# Fitting a minibinder to the helical face of YghU

The binder covers a largely helical face of the GST C-terminal domain of YghU, a disulfide-bond oxidoreductase from Escherichia coli. Hydrophobic side chains fill the middle of this surface, while arginines and tyrosine-bearing loops line its edges. The binder, 86 residues long, lays two helices across it.

Target sequence: KRTETMNWLFWLQGAAPFLGGGFGHFYHYAPVKIEYAINRFTMEAKRLLDVLDKQLAQHKFVAGDEYTIADMAIWPWFGNVVLGGVYDAAEFLDAGSYKHVQRWAKEVGERPAVKRGRIVNRTNGPL

Starting binder: GNPYDGEFRLRQQRIKLFRAGEKEHMAEKREKVAKSGASGEELAAAEADFAEIRELYLRGMRIMKSFLRADEKKYLAEQARQAAQQ

All structures and binding changes here are computed predictions, not laboratory observations. Each mutant in this ranked series is built on the running best, initially the starting binder, and compared with it. Edits always refer to binder residues.

## The hydrophobic center

Swapped into the running best, Tyr57→Val is predicted to impair binding. On the binder's second helix, the tyrosine rests against target Leu12 and Ala73 and hydrogen-bonds to target Trp77. Valine touches target Leu9 and Ala73 but cannot make that bond, and binder Met61 also loses contact with the tryptophan. The shorter side chain probably leaves this patch less well covered.

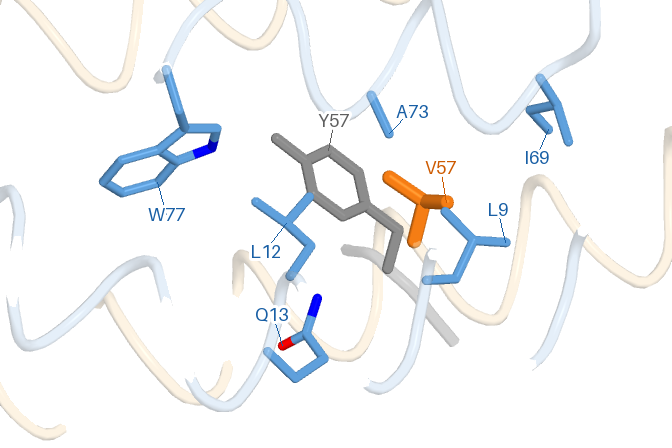
Tyr57→Val, with the old side chain in gray, the new one in orange and target residues, including Leu9, Leu12, Ala73 and Trp77, in blue. Here and below, any dashes link polar atoms that lie close in one sampled model; the description keeps to bonds found in a majority of the models.

The Phe18→Arg mutant's predicted affinity falls sharply. Phenylalanine reaches from the first helix to target Ile69, Met72 and Ala73, a nonpolar cluster well suited to an aromatic ring. The arginine cannot be placed reliably, so its contacts are unknown. A likely explanation is that the edit gives up close packing and brings a charge to a surface that cannot compensate for it.

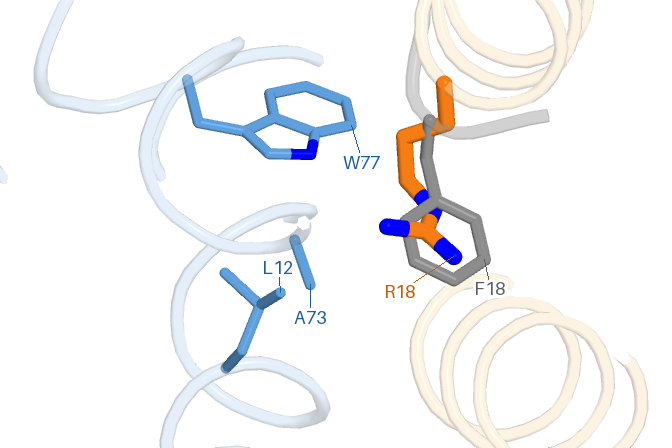
Phe18→Arg near target Leu12, Ala73 and Trp77, with the old binder overlaid on the new pose.

## Around the central patch

The Glu7→Ser + Gln13→Asn + Arg14→Ile mutant is expected to bind about as well as the running best. The three positions give up hydrogen bonds to target His25, Asn80, Tyr87 and the Pro76 backbone, and the binder shifts. Isoleucine does preserve the arginine's packing against target Pro76 and Trp77, which suggests that nonpolar contact matters more here than those bonds.

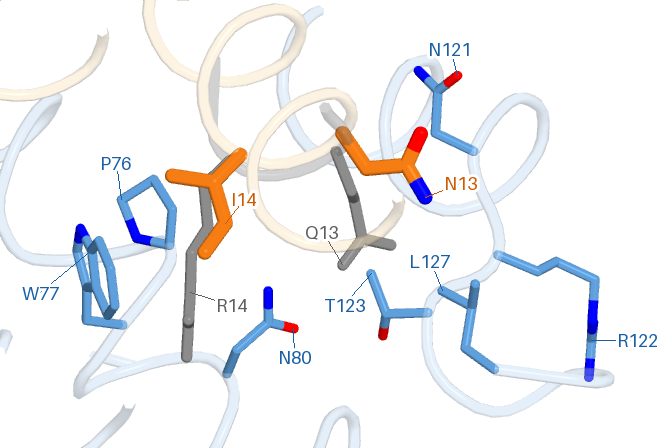
Arg14→Ile and Gln13→Asn, with target Pro76, Trp77, Asn80 and Asn121.

For Ala27→Arg + Phe50→Tyr + Tyr75→Met, predicted affinity is higher, and all three edits carry forward. Binder Phe50 had touched target Ile69 and Met72, yet none of the new side chains makes a lasting contact. Instead the binder resettles, bringing its Glu22 against target Ile69 and its Glu55 into a salt bridge with target Arg2. The benefit may come from this repositioning, but no single edit can claim it.

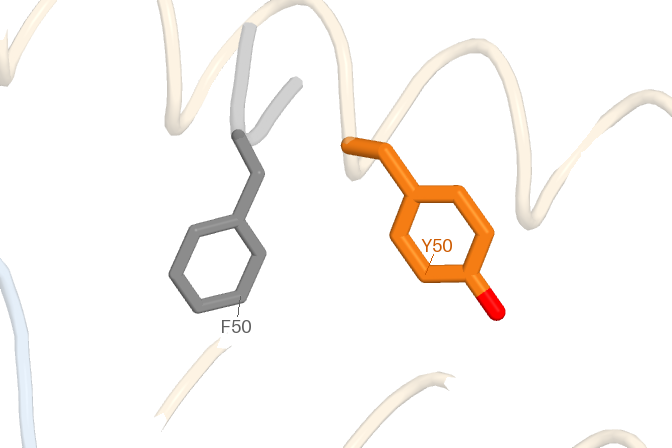
Phe50→Tyr, with the old binder overlaid on the new pose and no target residue near enough to draw.

Introducing Tyr4→Glu + Arg14→Val + Glu22→Phe leaves modelled binding essentially unchanged. Valine, like isoleucine before it, stays against target Pro76 and Trp77 without the arginine's hydrogen bonds. Binder Phe22 only grazes target Ile69 and Met72, and position 4 has no stable partner before or after. A small branched side chain again seems adequate at position 14, though the edits are not kept.

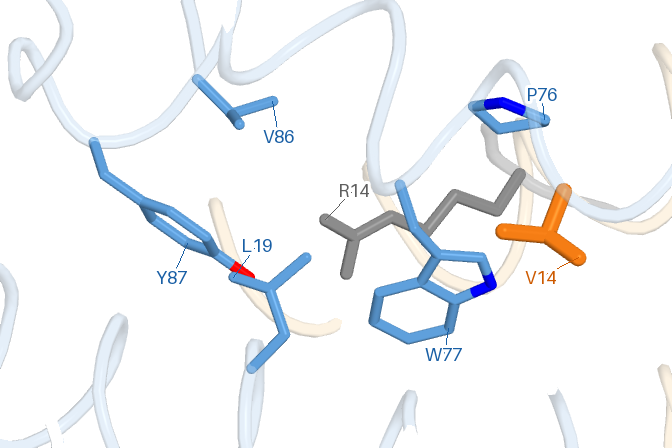
Arg14→Val, with target Pro76, Trp77, Val86 and Tyr87.

The computed affinity of Gln13→Tyr + Phe18→Met + His25→Trp drops steeply. Binder Tyr13 adds contacts, including a hydrogen bond to target Asn80, but Met18 retains only target Ala73 from the phenylalanine's cluster. Binder Trp25 trades target Met72 for Thr68 and Ile69, and the pose moves. Thinner packing at position 18 and extra bulk at 25 are both plausible causes.

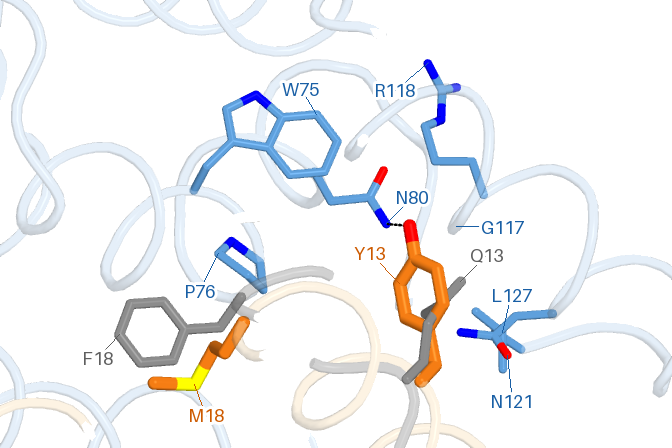
Gln13→Tyr and Phe18→Met, with target Pro76, Asn80, Arg118, Asn121 and Leu127.

The Gly6→Val + Gly21→Val + Glu55→Gln mutant is predicted to bind far worse. Where the glycines hardly reached the target, binder Val6 meets target Tyr29 and binder Val21 meets target Met72 and Val114. Neutral Gln55 loses the salt bridge to target Arg2, and the binder moves. Valine branches close to the backbone and may fit these helical sites poorly, although the lost charge could also be responsible.

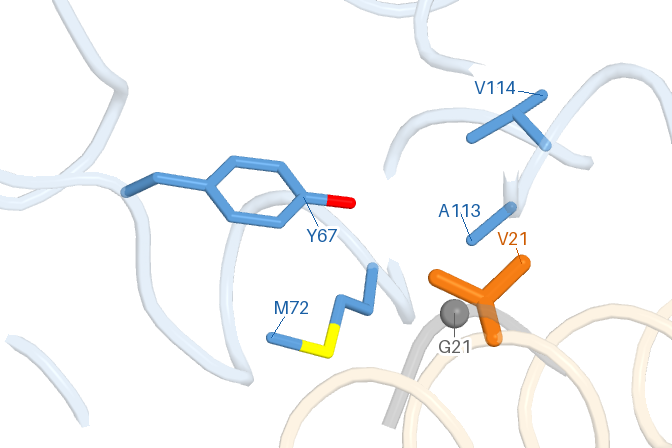
Gly21→Val, with target Tyr67, Met72, Ala113 and Val114.

With His25→Trp + Ile63→Ser + Phe67→Tyr, expected affinity is much lower than the running best's. The tryptophan gains a hydrogen bond to the backbone of target Tyr67, but the pose changes and the second helix sheds contacts. Serine loses the isoleucine's hold on target Leu9 and Gln13. Binder Phe67 had covered target Gln13, Ala16, Pro17 and Trp77, whereas tyrosine reaches only the proline. Lost hydrophobic packing may outweigh the new bond.

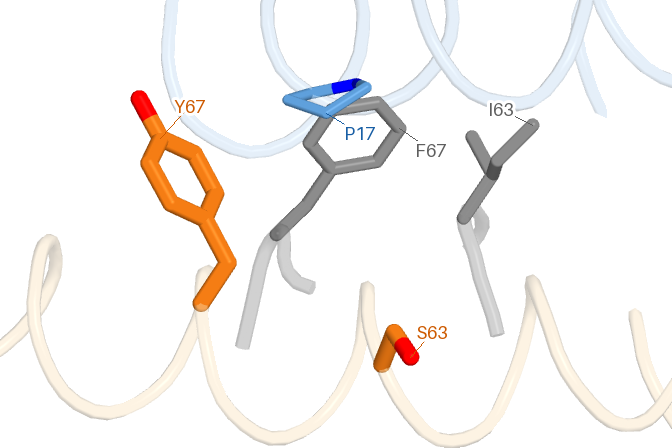
Phe67→Tyr and Ile63→Ser near target Pro17, with the old binder overlaid on the new pose.

## The loops and charged rim

Placed in the running best, Tyr4→Ile + Gly6→Phe + Arg14→Tyr weakens predicted binding. Binder Phe6 reaches target Tyr29, Gly125 and Pro126, while position 4 remains unengaged. Binder Tyr14 stays against target Pro76 and Trp77 without the arginine's hydrogen bonds, and binder Leu10 loses target Val86 and Tyr87. Since earlier mutants tolerate losing those bonds, the new rings may be disturbing nearby packing.

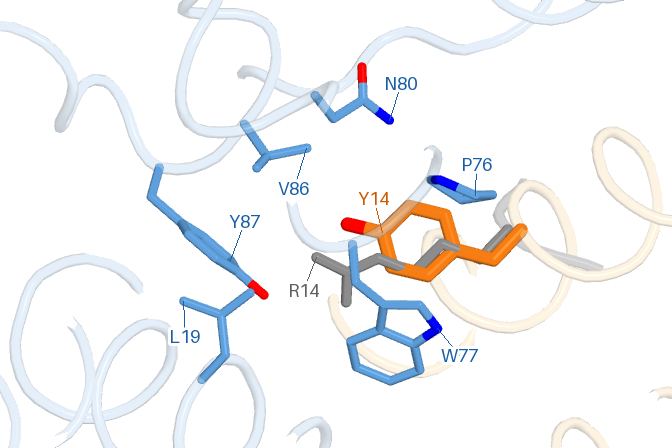
Arg14→Tyr, with target Pro76, Trp77, Asn80, Val86 and Tyr87.

The Arg59→Val mutant's modelled affinity increases, making it the running best. The binder's arginine had lain against target Met6 with its positive charge close to target Arg2. Valine keeps the methionine contact and adds target Leu9. This lone edit probably helps in two ways, removing repulsion between like charges and matching a nonpolar side chain to a nonpolar stretch of helix.

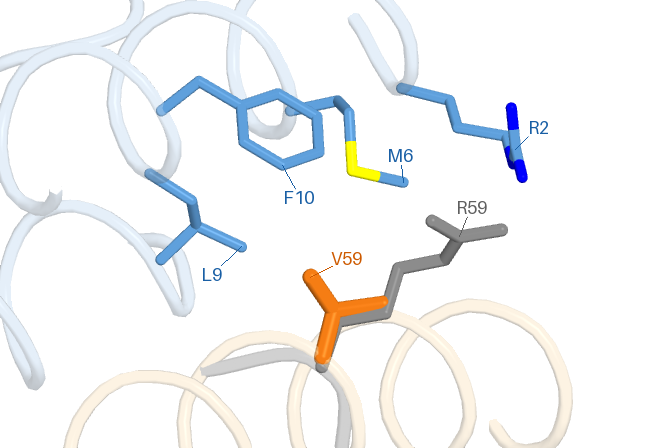
Arg59→Val, with target Arg2, Met6, Leu9 and Phe10.

The Gly21→Met mutant is predicted to bind about equally well and is not kept. Glycine only brushes target Met72 and Ala113, while methionine settles against target Met72 and Val114. Meanwhile binder Glu7 moves from target His25 and Tyr29 to Gly20 and Tyr87. There appears to be room for a flexible side chain at position 21, though filling it brings no clear gain.

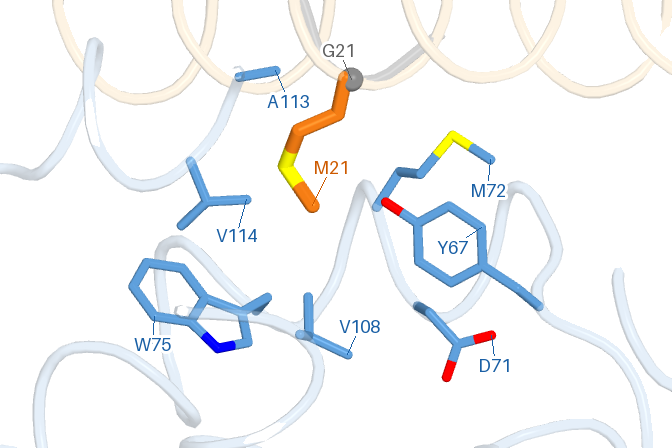
Gly21→Met, with target Met72, Trp75, Ala113 and Val114.

For Met75→Tyr, computed affinity is similar to that of the running best, which keeps its methionine. Neither side chain holds a contact with the target, so restoring the starting residue plausibly matters little. Binder Glu7 makes much the same switch as in the previous mutant, suggesting that its movement is not specific to either edit.

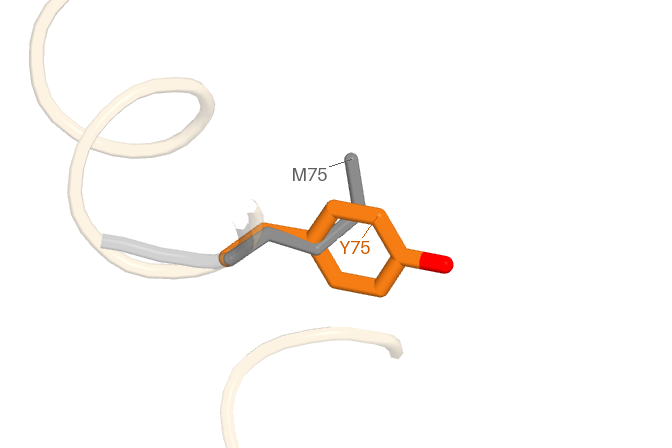
Met75→Tyr, with no target residue close enough to show.

## The flanks of the two binder helices

Adding His25→Phe + Tyr50→Arg + Met64→Phe severely impairs predicted binding. Binder Phe25 keeps target Tyr67 and Met72 and spreads onto Thr68 and Ile69. Binder Arg50 also reaches that isoleucine, while position 64 exchanges target Ala73 for Gly21 and Trp77. Once again a larger ring at position 25 accompanies a displaced binder and a large loss, though the other edits may contribute.

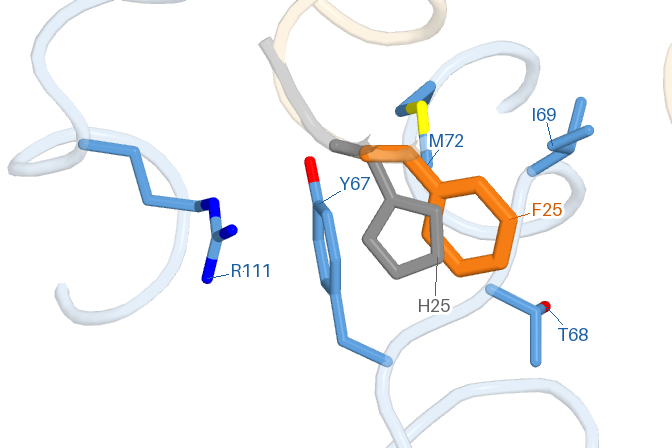
His25→Phe, with target Tyr67, Thr68, Ile69, Met72 and Arg111.

The predicted affinity of Asp5→Glu + Arg11→Thr + Gly21→Met rises slightly, and this mutant becomes the running best. Methionine again lies against target Met72 and Val114. Threonine only skims target Trp77, where the arginine had rested, and neither acid at position 5 has a stable partner. Gly21→Met alone makes little difference, and the contacts do not explain the combination's small advantage.

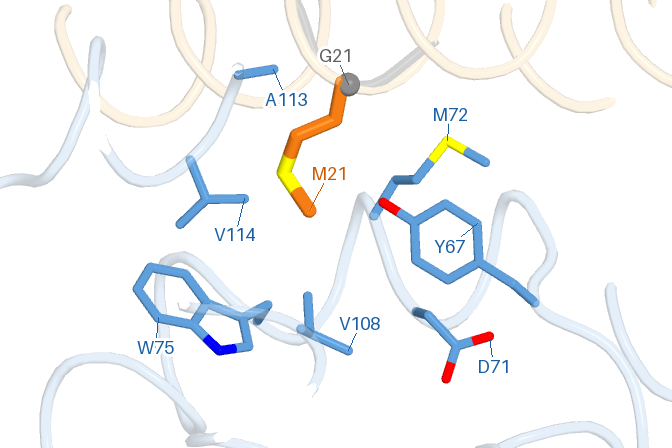
Gly21→Met, with target Tyr67, Met72, Val108 and Val114.

The Gln13→Arg + Glu22→Tyr + Met64→Ser mutant is expected to bind about as well, leaving the running best in place. Position 13 moves from target Ile119 to Asn121 and Leu127, hydrogen-bonding to the asparagine's backbone. Binder Tyr22 maintains contact with target Ile69, while serine gives up the methionine's packing with target Ala73 and Trp77. The gains and losses may cancel, or each may be minor.

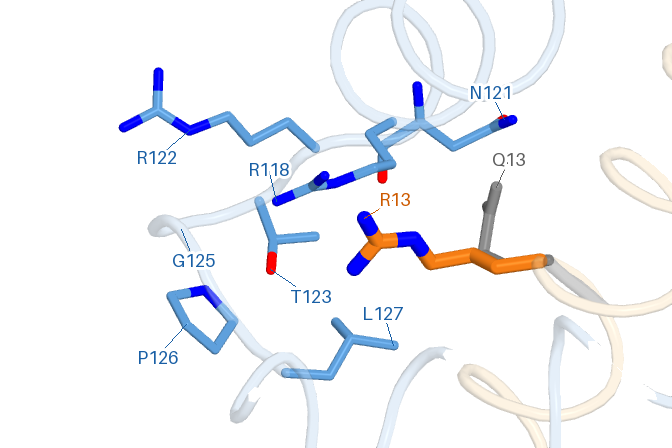
Gln13→Arg, with target Arg118, Asn121 and Leu127.

For Leu10→Met + Gln13→Leu + Leu56→Glu, modelled affinity is similar, and the edits are not retained. Binder Met10 keeps target Val86 but exchanges Tyr29 and Tyr87 for Leu127. Binder Leu13 leaves target Ile119 for Asn121 and Leu127. Binder Glu56 still touches target Thr5 and Ile69 but loses Arg2 and Met6. These sites seem able to accommodate more than one packing arrangement.

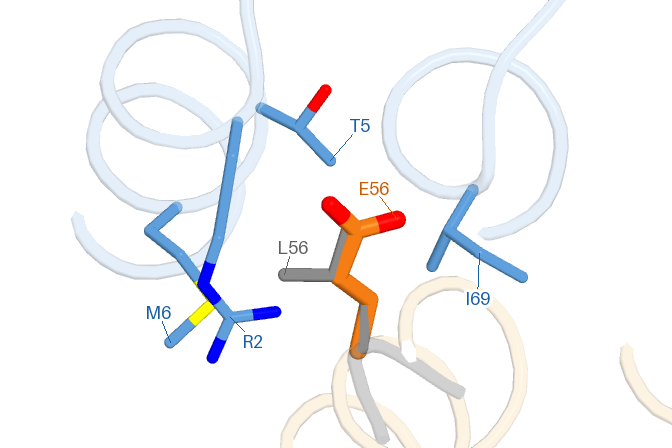
Leu56→Glu, with target Arg2, Thr5, Met6 and Ile69.

## The whole interface

The best design overall carries Asp5→Glu + Arg11→Thr + Gly21→Met + Ala27→Arg + Phe50→Tyr + Arg59→Val + Tyr75→Met. It is predicted to bind far better than the starting binder, and its interface is modelled with confidence.

Its sequence: GNPYEGEFRLTQQRIKLFRAMEKEHMREKREKVAKSGASGEELAAAEADYAEIRELYLVGMRIMKSFLRADEKKMLAEQARQAAQQ

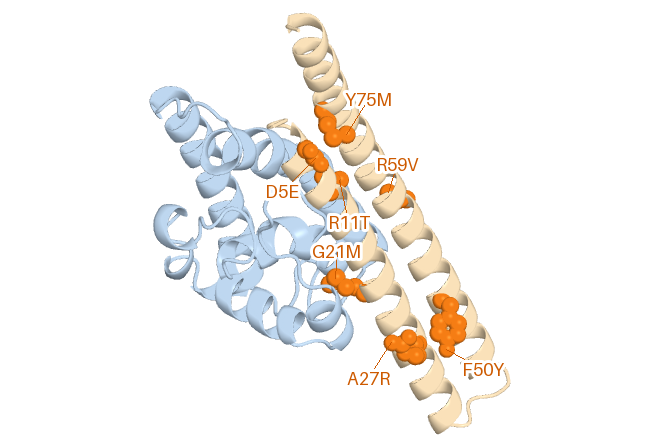
The whole complex, with the target in pale blue, the binder in pale orange and side chains that differ from the start as orange spheres.

The predictions favor a hydrophobic center, with binder Phe18 on target Ile69, Met72 and Ala73, and the unedited binder Leu17 beside it. On the second helix they prefer tyrosine to valine at position 57, and nonpolar valine to arginine at 59. Binder Ile63 and Phe67 also look worth keeping, although they are only changed in combination.

At the rim, the modelled interface pairs acids with arginines: binder Glu24 and Glu28 with target Arg111, and binder Glu55 with target Arg2. Binder position 13 accepts varied chemistry, position 14 tolerates isoleucine or valine in place of arginine, and position 21 has room for methionine.

The clearest things to avoid are a positive charge at binder position 18 or 59 and a short side chain at 57. On the less direct evidence of combined edits, the predictions also disfavor rings larger than histidine at 25, valine at 21 and bulky replacements for the binder's Gly6.